Researcher: How does the starting antibody Fv sit on its target, a lipocalin-like domain-containing protein from Bacteroidales?

Starting design: VH: EVQLQESGPSLVKPSQTLSLTCSVTGDSVIRKAWSWIRKFPGNKLEYMGYIAPFGDTGYHPSLKSRISITRDTSKNQYYLQLNSVTTEDTATYYCARNALEYWGQGTSVTVSS VL: DIVLTQSPATLSVTPGDSVSLSCRASQSVSNYLHWYQQKSHESPRLLIKYATTLESGIPSRFSGSGSGTDFTLSINSVETEDFGMYFCQQLYTALYTFGGGTKLEIK

Target: MKKIALSAIALLLLSACGQELNTPLEGKWQMQQVESDGQVTTVDTIYFNFQNTLFMYQIYSPKSDSFRSEYGFNNMPDNNSIVIELTDNPVPVASFLPFTDWTEATRHYSVEKVDRKQLILKADNKKYTFRKF

Structure prediction before any mutation:
Amino acid sequence: MKKIALSAIALLLLSACGQELNTPLEGKWQMQQVESDGQVTTVDTIYFNFQNTLFMYQIYSPKSDSFRSEYGFNNMPDNNSIVIELTDNPVPVASFLPFTDWTEATRHYSVEKVDRKQLILKADNKKYTFRKF
Amino acid sequence: EVQLQESGPSLVKPSQTLSLTCSVTGDSVIRKAWSWIRKFPGNKLEYMGYIAPFGDTGYHPSLKSRISITRDTSKNQYYLQLNSVTTEDTATYYCARNALEYWGQGTSVTVSS
Amino acid sequence: DIVLTQSPATLSVTPGDSVSLSCRASQSVSNYLHWYQQKSHESPRLLIKYATTLESGIPSRFSGSGSGTDFTLSINSVETEDFGMYFCQQLYTALYTFGGGTKLEIK
Repeated sequence: MKKIALSAIALLLLSACGQELNTPLEGKWQMQQVESDGQVTTVDTIYFNFQNTLFMYQIYSPKSDSFRSEYGFNNMPDNNSIVIELTDNPVPVASFLPFTDWTEATRHYSVEKVDRKQLILKADNKKYTFRKF
Repeated sequence: EVQLQESGPSLVKPSQTLSLTCSVTGDSVIRKAWSWIRKFPGNKLEYMGYIAPFGDTGYHPSLKSRISITRDTSKNQYYLQLNSVTTEDTATYYCARNALEYWGQGTSVTVSS
Repeated sequence: DIVLTQSPATLSVTPGDSVSLSCRASQSVSNYLHWYQQKSHESPRLLIKYATTLESGIPSRFSGSGSGTDFTLSINSVETEDFGMYFCQQLYTALYTFGGGTKLEIK
């Protein structure tokens, strides 16, 4: 019983670890900084949330103590890339984009780092550093 | 084709909880935001709130203490609960898909003793 | 909260007249405004999306104009089936709001 249970747990953990090469992304991430052309800007009001194939872009406004959110889907074509598409939820994407640095509803990121504490994404010569929230 | 259908009681007593169901076909409840709207006697519309893909909700400020919107993704349904109803909650209730291009037929709810 | 003010509250016309219905927002909503028609005992029907885009299947006598805070729904040569309630709705924020409505009735 104990030996069989330990082997099953170890197999499940190995399966989870294998998926973890593709799944550390899961959860809520707070942006910390954006680096562009050698300039580093502190940004702590932006949150990316990943839940399986679902995605949420969330922006906190300190003045009004409120959030602006837009939903979409995320996809990883390979272990080093994320494609995120916003889908007119709950508002039209075009009304949301002016609050972001996105130029269209779809953004392509390369993954420089992802572990349980830190996520580093790159796009358009910018580097985005997030902490697990 | 996306279709929405409201169901629930047509008569509720004051102080009770109004519970309504929206059944959705032709689309997946988890993939969009879904809304509840009501029309009062006198033809005034009120947007009550929504449930979004992560299961999070947004509610009209005047209803925030009494309203709950939930879902069951396995049944492809979402729900309205409105607690402590009064006669002022008498209305036709609609479910709708965000951004309100698809509406249910509406269900008339009367709150009276 | 974004308040939408519709005017007039009631508009009495004869079939064949051309009319304009006003919707004014308390702050800019850009072009994120929809127009709906609601007849007695029916669900709202989307007529115009994003201020100016005619919804598929809606007669071309309906048109929308405006942006920012001032919006107009126009009906060129009103038909008898056009009588009923007309609502504007903003979708600039996640908690949508509706205007108070304009009743279009036969004179």

Modeller: The heavy chain (HC) lays CDR-H2 across the target's strands, with HC F54 among target residues including L54, M56 and Y71. CDR-H1 reaches target F73 and the loop residue N89. The light chain (LC) follows that loop through target P90 and P92 to the helical A94 and S95. Numbering is sequential along each chain, not by an antibody scheme. All structures and outcomes here are computed, so every statement about binding is a prediction, not a measurement.

Researcher: The first trial combines HC D56M and LC T93V. What do those residues touch, and what happens?

Modeller: HC D56 hydrogen-bonds to target Y71, while LC T93 only grazes target V91. The pair is computed to be strongly unfavorable, so the starting design remains the baseline. No reliable bound arrangement emerges. Losing the hydrogen bond may matter, but neither mutation can be singled out.

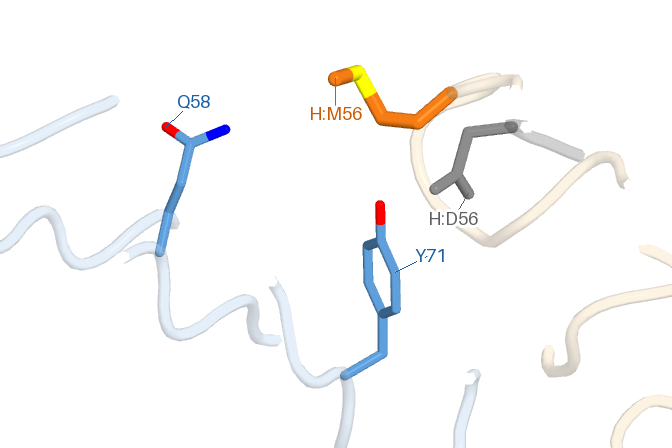
HC D56M near target Q58 and Y71, with the old side chain gray, the new one orange and target residues blue. Each close-up shows one of several predicted models, with close polar atoms joined by dashes; the discussion ignores those that don't recur across predictions.

Researcher: What about HC A33T with LC Y32F?

Modeller: HC A33 hydrogen-bonds through its backbone to target N89. LC Y32 rests against target P92, A94 and S95, bonding to the backbone of the latter two. The modelled interface improves, and both mutations enter the baseline. HC T33 keeps the backbone bond, adds a side-chain bond to target N89 and touches target P90. LC F32 keeps the ring contacts without the hydrogen bonds. Threonine's small, polar side chain plausibly suits the loop, though the credit cannot be divided.

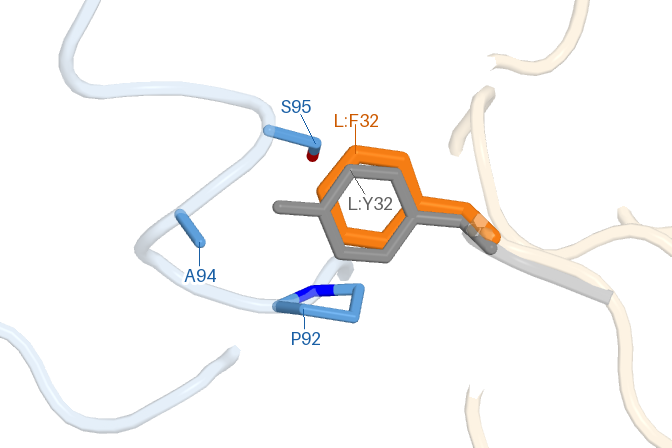
LC Y32F beside target P92, A94 and S95.

Researcher: How do HC T33Y and HC F54M fare together?

Modeller: HC T33 holds target N89 and P90, and HC F54 nestles among target N49, F50, Q51, L54, F55, M56 and Y71. The calculation heavily disfavors the pair, and the baseline stands. There is no dependable placement to inspect. Tyrosine may crowd the loop, and flexible methionine may cover the strands less well than a flat ring.

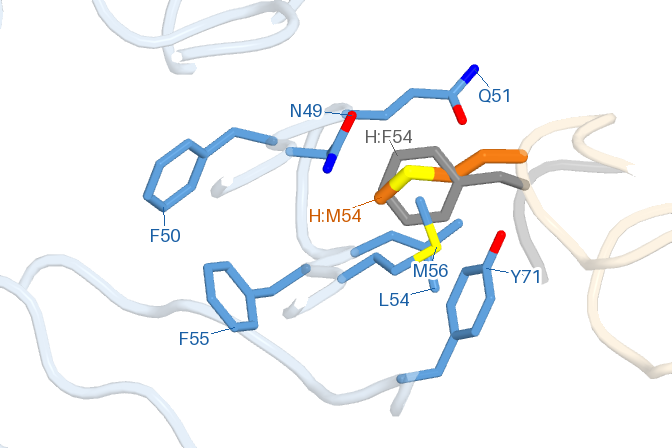
HC F54M among target N49, F50, Q51, L54, F55, M56 and Y71.

Researcher: And HC T33R alone, replacing the threonine that meets target N89 and P90?

Modeller: It is predicted to diminish binding, so threonine stays. Arginine still touches target P90 but loses both the backbone and side-chain bonds to target N89. Being able to donate a hydrogen bond seems insufficient here; the donor probably has to sit on a short side chain.

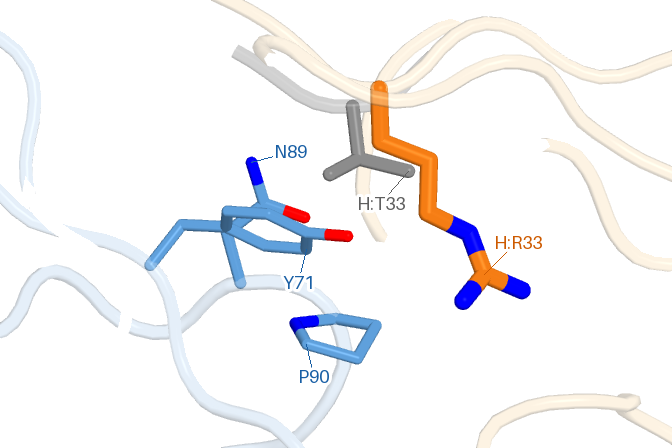
HC T33R with target Y71, N89 and P90.

Researcher: What does LC Y92M do?

Modeller: In the baseline, LC Y92 makes only glancing contact with target R68, V91, S95 and F99. The mutation is favored by the calculation and is kept. Methionine merely brushes target V91 and S95, so the contacts do not explain the gain.

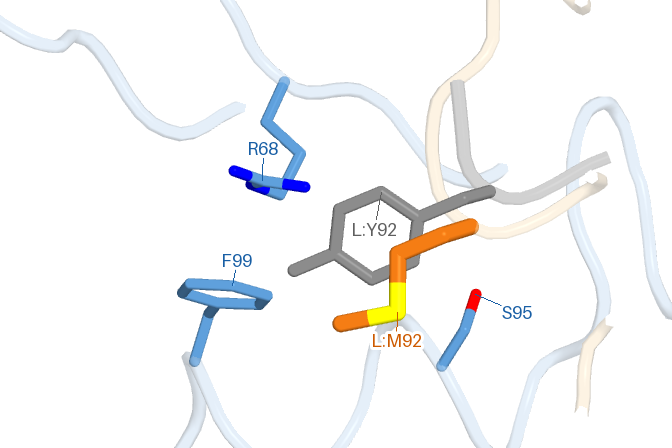
LC Y92M near target R68, S95 and F99.

Researcher: What about HC A99L, in CDR-H3?

Modeller: HC A99 has no persistent contact with the target. Leucine is predicted to boost binding and joins the baseline. It reaches target V91 and P92, probably covering nonpolar loop surface that alanine is too short to meet. Backbone hydrogen bonds also appear from HC R31 to target N89 and from LC M92 to target S95.

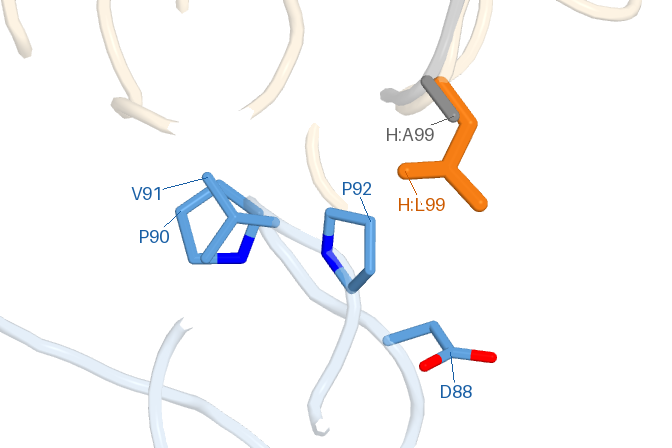
HC A99L beside target D88, P90, V91 and P92.

Researcher: Suppose HC L99P comes with LC A94P.

Modeller: HC L99 covers target V91 and P92, and LC A94 touches target P90. The modelled interface deteriorates, and neither proline is kept. HC P99 loses steady contact, while LC P94 touches target P90 and V91. HC N98 trades a bond to the backbone of target D88 for one to that of P90, and the backbone bonds from HC R31 and LC M92 disappear. Lost leucine packing and proline's constraint on the backbone could both contribute.

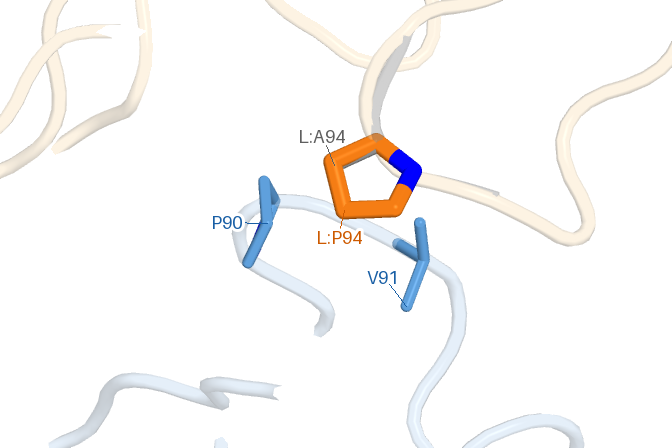
LC A94P with target P90 and V91.

Researcher: What happens with HC F54S, where the ring lies across the target's strands?

Modeller: This is computed to be very unfavorable, and phenylalanine stays. Of that broad patch, serine retains only target Y71, to which it hydrogen-bonds. HC L99 gains contact with target D88, but HC R31 loses its bond to target N89. A small polar contact apparently cannot replace the surface that the ring buries.

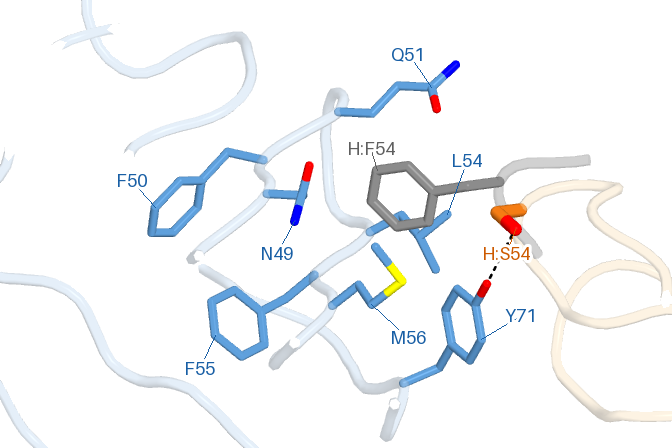
HC F54S among target N49, F50, Q51, L54, F55, M56 and Y71.

Researcher: How about HC D56Y together with HC N98H?

Modeller: HC D56 hydrogen-bonds to target Y71, and HC N98 to the backbone of target D88. The calculation favors the pair, which becomes part of the baseline. HC Y56 bonds to target K28 and lies against target M56 and Y71. HC H98 preserves the D88 bond and adds contact with target N89 and P90, while HC R31 now meets target L54. Each new ring offers packing surface as well as a polar group, a likely benefit, though neither mutation is tested alone.

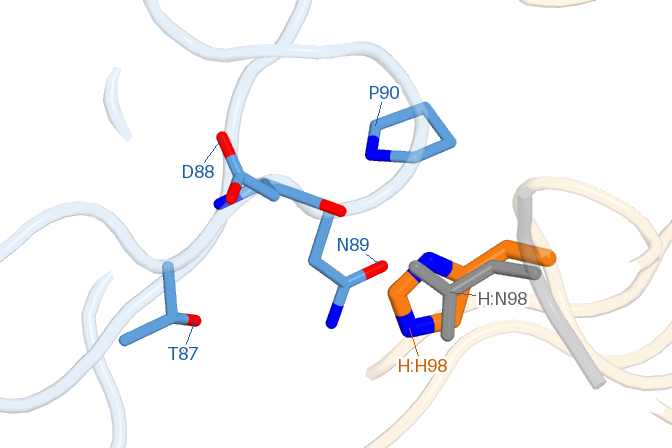
HC N98H beside target T87, D88, N89 and P90.

Researcher: And LC L91F, at a leucine that rests against target P92?

Modeller: Predicted binding is essentially unchanged, so the baseline keeps leucine. Phenylalanine touches the same proline and finds no new partner, suggesting that the extra bulk is tolerated but has little to do.

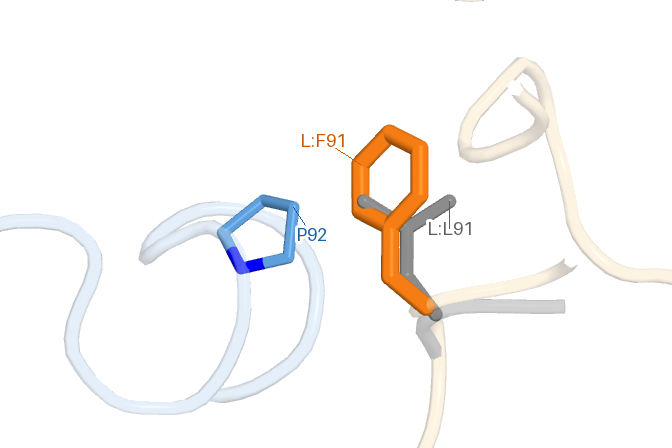
LC L91F next to target P92.

Researcher: What comes of HC T33L with HC H98L?

Modeller: HC T33 bonds to target N89 and touches P90; HC H98 bonds to the backbone of target D88 and touches N89 and P90. The modelled interface deteriorates sharply, and the pair is dropped. HC L33 retains only target P90, and HC L98 only target N89. Leucine side chains cannot hydrogen-bond, so this polar stretch of loop probably needs more than nonpolar contact.

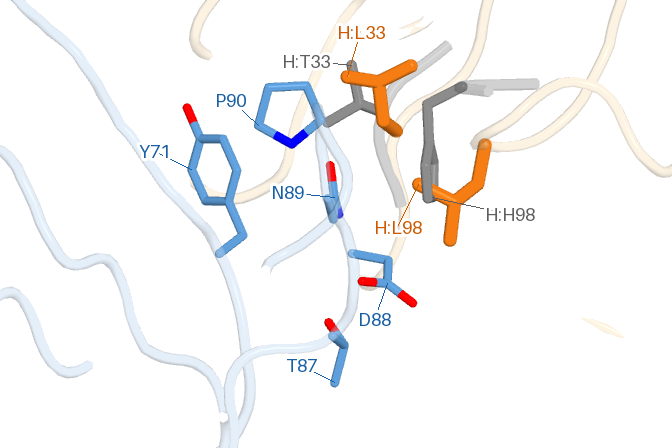
HC H98L and HC T33L with target Y71, T87, D88, N89 and P90.

Researcher: HC T33A and HC Y56D restore starting residues. What follows?

Modeller: HC T33 engages target N89 and P90, and HC Y56 engages target K28, M56 and Y71. Reverting them is predicted to diminish binding greatly, so the baseline holds. Alanine touches target P90 and has a backbone bond to N89, but lacks threonine's hydroxyl. Aspartate touches and bonds to target Y71 while giving up K28 and M56, and HC R31 loses target L54. The result supports threonine and tyrosine jointly, without ranking them.

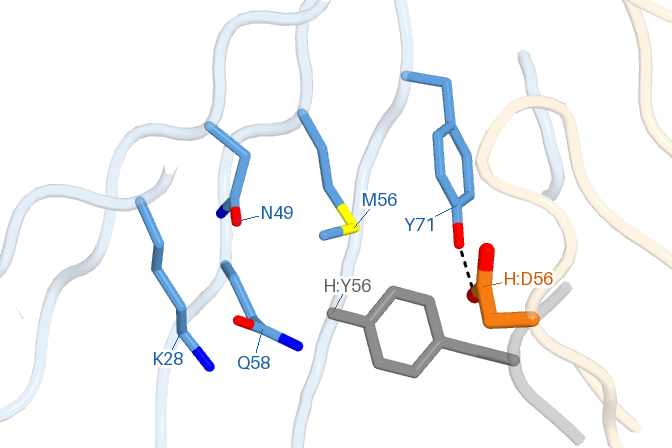
HC Y56D near target K28, N49, M56, Q58 and Y71.

Researcher: What does LC A94P do by itself, replacing the alanine against target P90?

Modeller: It is disfavored by the calculation, and alanine remains. Proline keeps target P90 and adds V91, but HC H98 loses its contact with target P90. The rigid ring may shift how the target loop sits between the chains, so a local gain can carry a cost elsewhere.

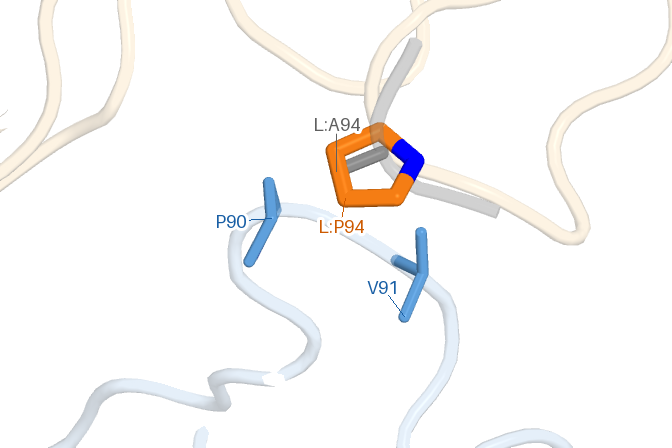
LC A94P beside target P90 and V91.

Researcher: How does LC F32Y with LC Y50W turn out?

Modeller: LC F32 lies against target P92, A94 and S95, and LC Y50 against target P92. The combination is computed to be highly unfavorable and is not kept. LC Y32 bonds to the backbone of target S95 but loses target A94, while LC W50 still meets target P92. HC R31 loses its bond to target N89, and HC L99 its contact with target V91. The added bulk may displace the loop, though this trial cannot say which mutation is responsible.

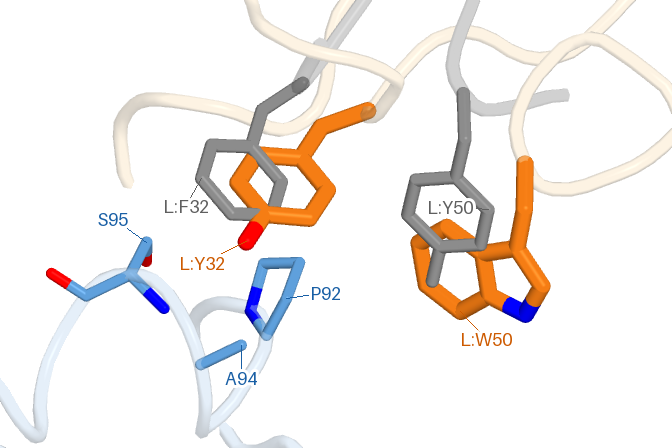
LC F32Y and LC Y50W with target P92, A94 and S95.

Researcher: What about HC I30V and HC R31K?

Modeller: HC I30 only skims target L54. HC R31 lies against target L54 and F73, with a backbone bond to target N89. The modelled interface deteriorates, leaving the baseline as it is. Valine still skims target L54, and lysine keeps that residue and the backbone bond but loses target F73. HC H98 also loses target P90. Arginine's flat guanidinium group may suit the aromatic F73 better, although valine could share the blame.

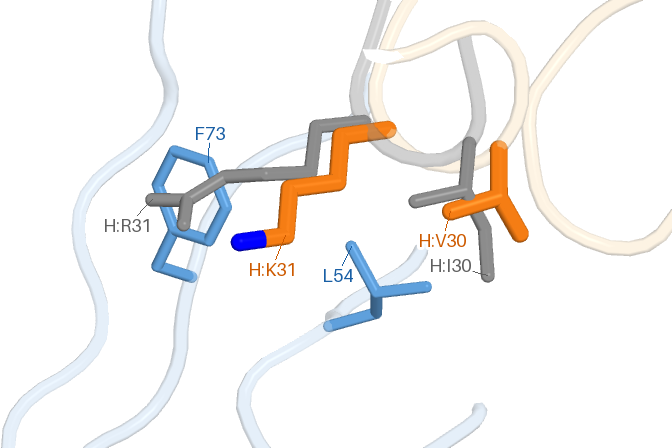
HC R31K and HC I30V near target L54 and F73.

Researcher: And LC Y50W alone, at the tyrosine touching target P92?

Modeller: The calculation strongly disfavors it, so tyrosine stays. Tryptophan still touches target P92, but HC R31 loses its bond to target N89, HC Y56 its bond to target K28, and HC L99 its contact with target V91. This mutation is thus costly even without LC F32Y. The larger ring may tilt the target away from the heavy chain.

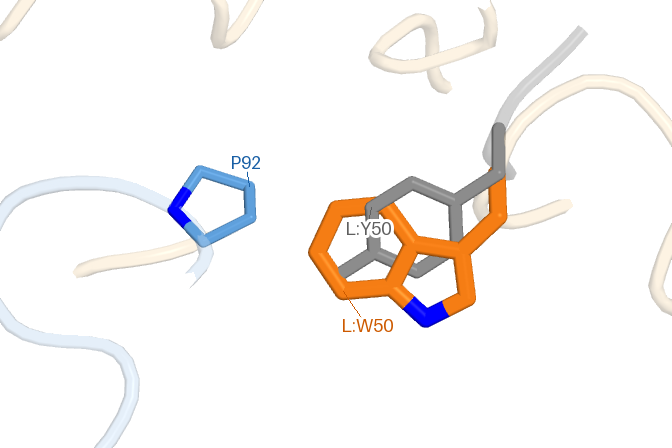
LC Y50W next to target P92.

Researcher: Which design comes out best overall?

Modeller: It carries HC A33T, D56Y, N98H and A99L with LC Y32F and Y92M. It is predicted to bind far better than the start, and its interface is modelled with confidence.

Final design: VH: EVQLQESGPSLVKPSQTLSLTCSVTGDSVIRKTWSWIRKFPGNKLEYMGYIAPFGYTGYHPSLKSRISITRDTSKNQYYLQLNSVTTEDTATYYCARHLLEYWGQGTSVTVSS VL: DIVLTQSPATLSVTPGDSVSLSCRASQSVSNFLHWYQQKSHESPRLLIKYATTLESGIPSRFSGSGSGTDFTLSINSVETEDFGMYFCQQLMTALYTFGGGTKLEIK

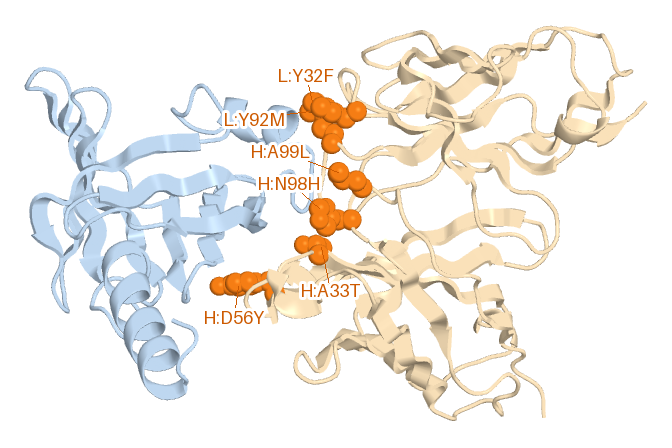
The whole final complex, with the target pale blue, the binder pale orange and side chains that differ from the start as orange spheres.

Researcher: What does this target want from a binder?

Modeller: On the target's strands, the predictions favor broad side chains: phenylalanine at HC 54, tyrosine at HC 56 reaching target K28, and probably arginine at HC 31 against target F73. Along target D88 to P90, they favor residues that both hydrogen-bond and pack, as HC T33 and HC H98 do. From target V91 to S95, they favor nonpolar contact from HC L99 and the rings of LC F32 and LC Y50. Methionine is preferred to tyrosine at LC 92 for unclear reasons, and LC 91 accepts leucine or phenylalanine.

The predictions argue against a small polar residue at HC 54, bulky ones at HC 33, leucines at HC 33 and 98 together, proline at LC 94 and tryptophan at LC 50. Both chains hold the same target loop, so a mutation in one needs judging by the contacts of both.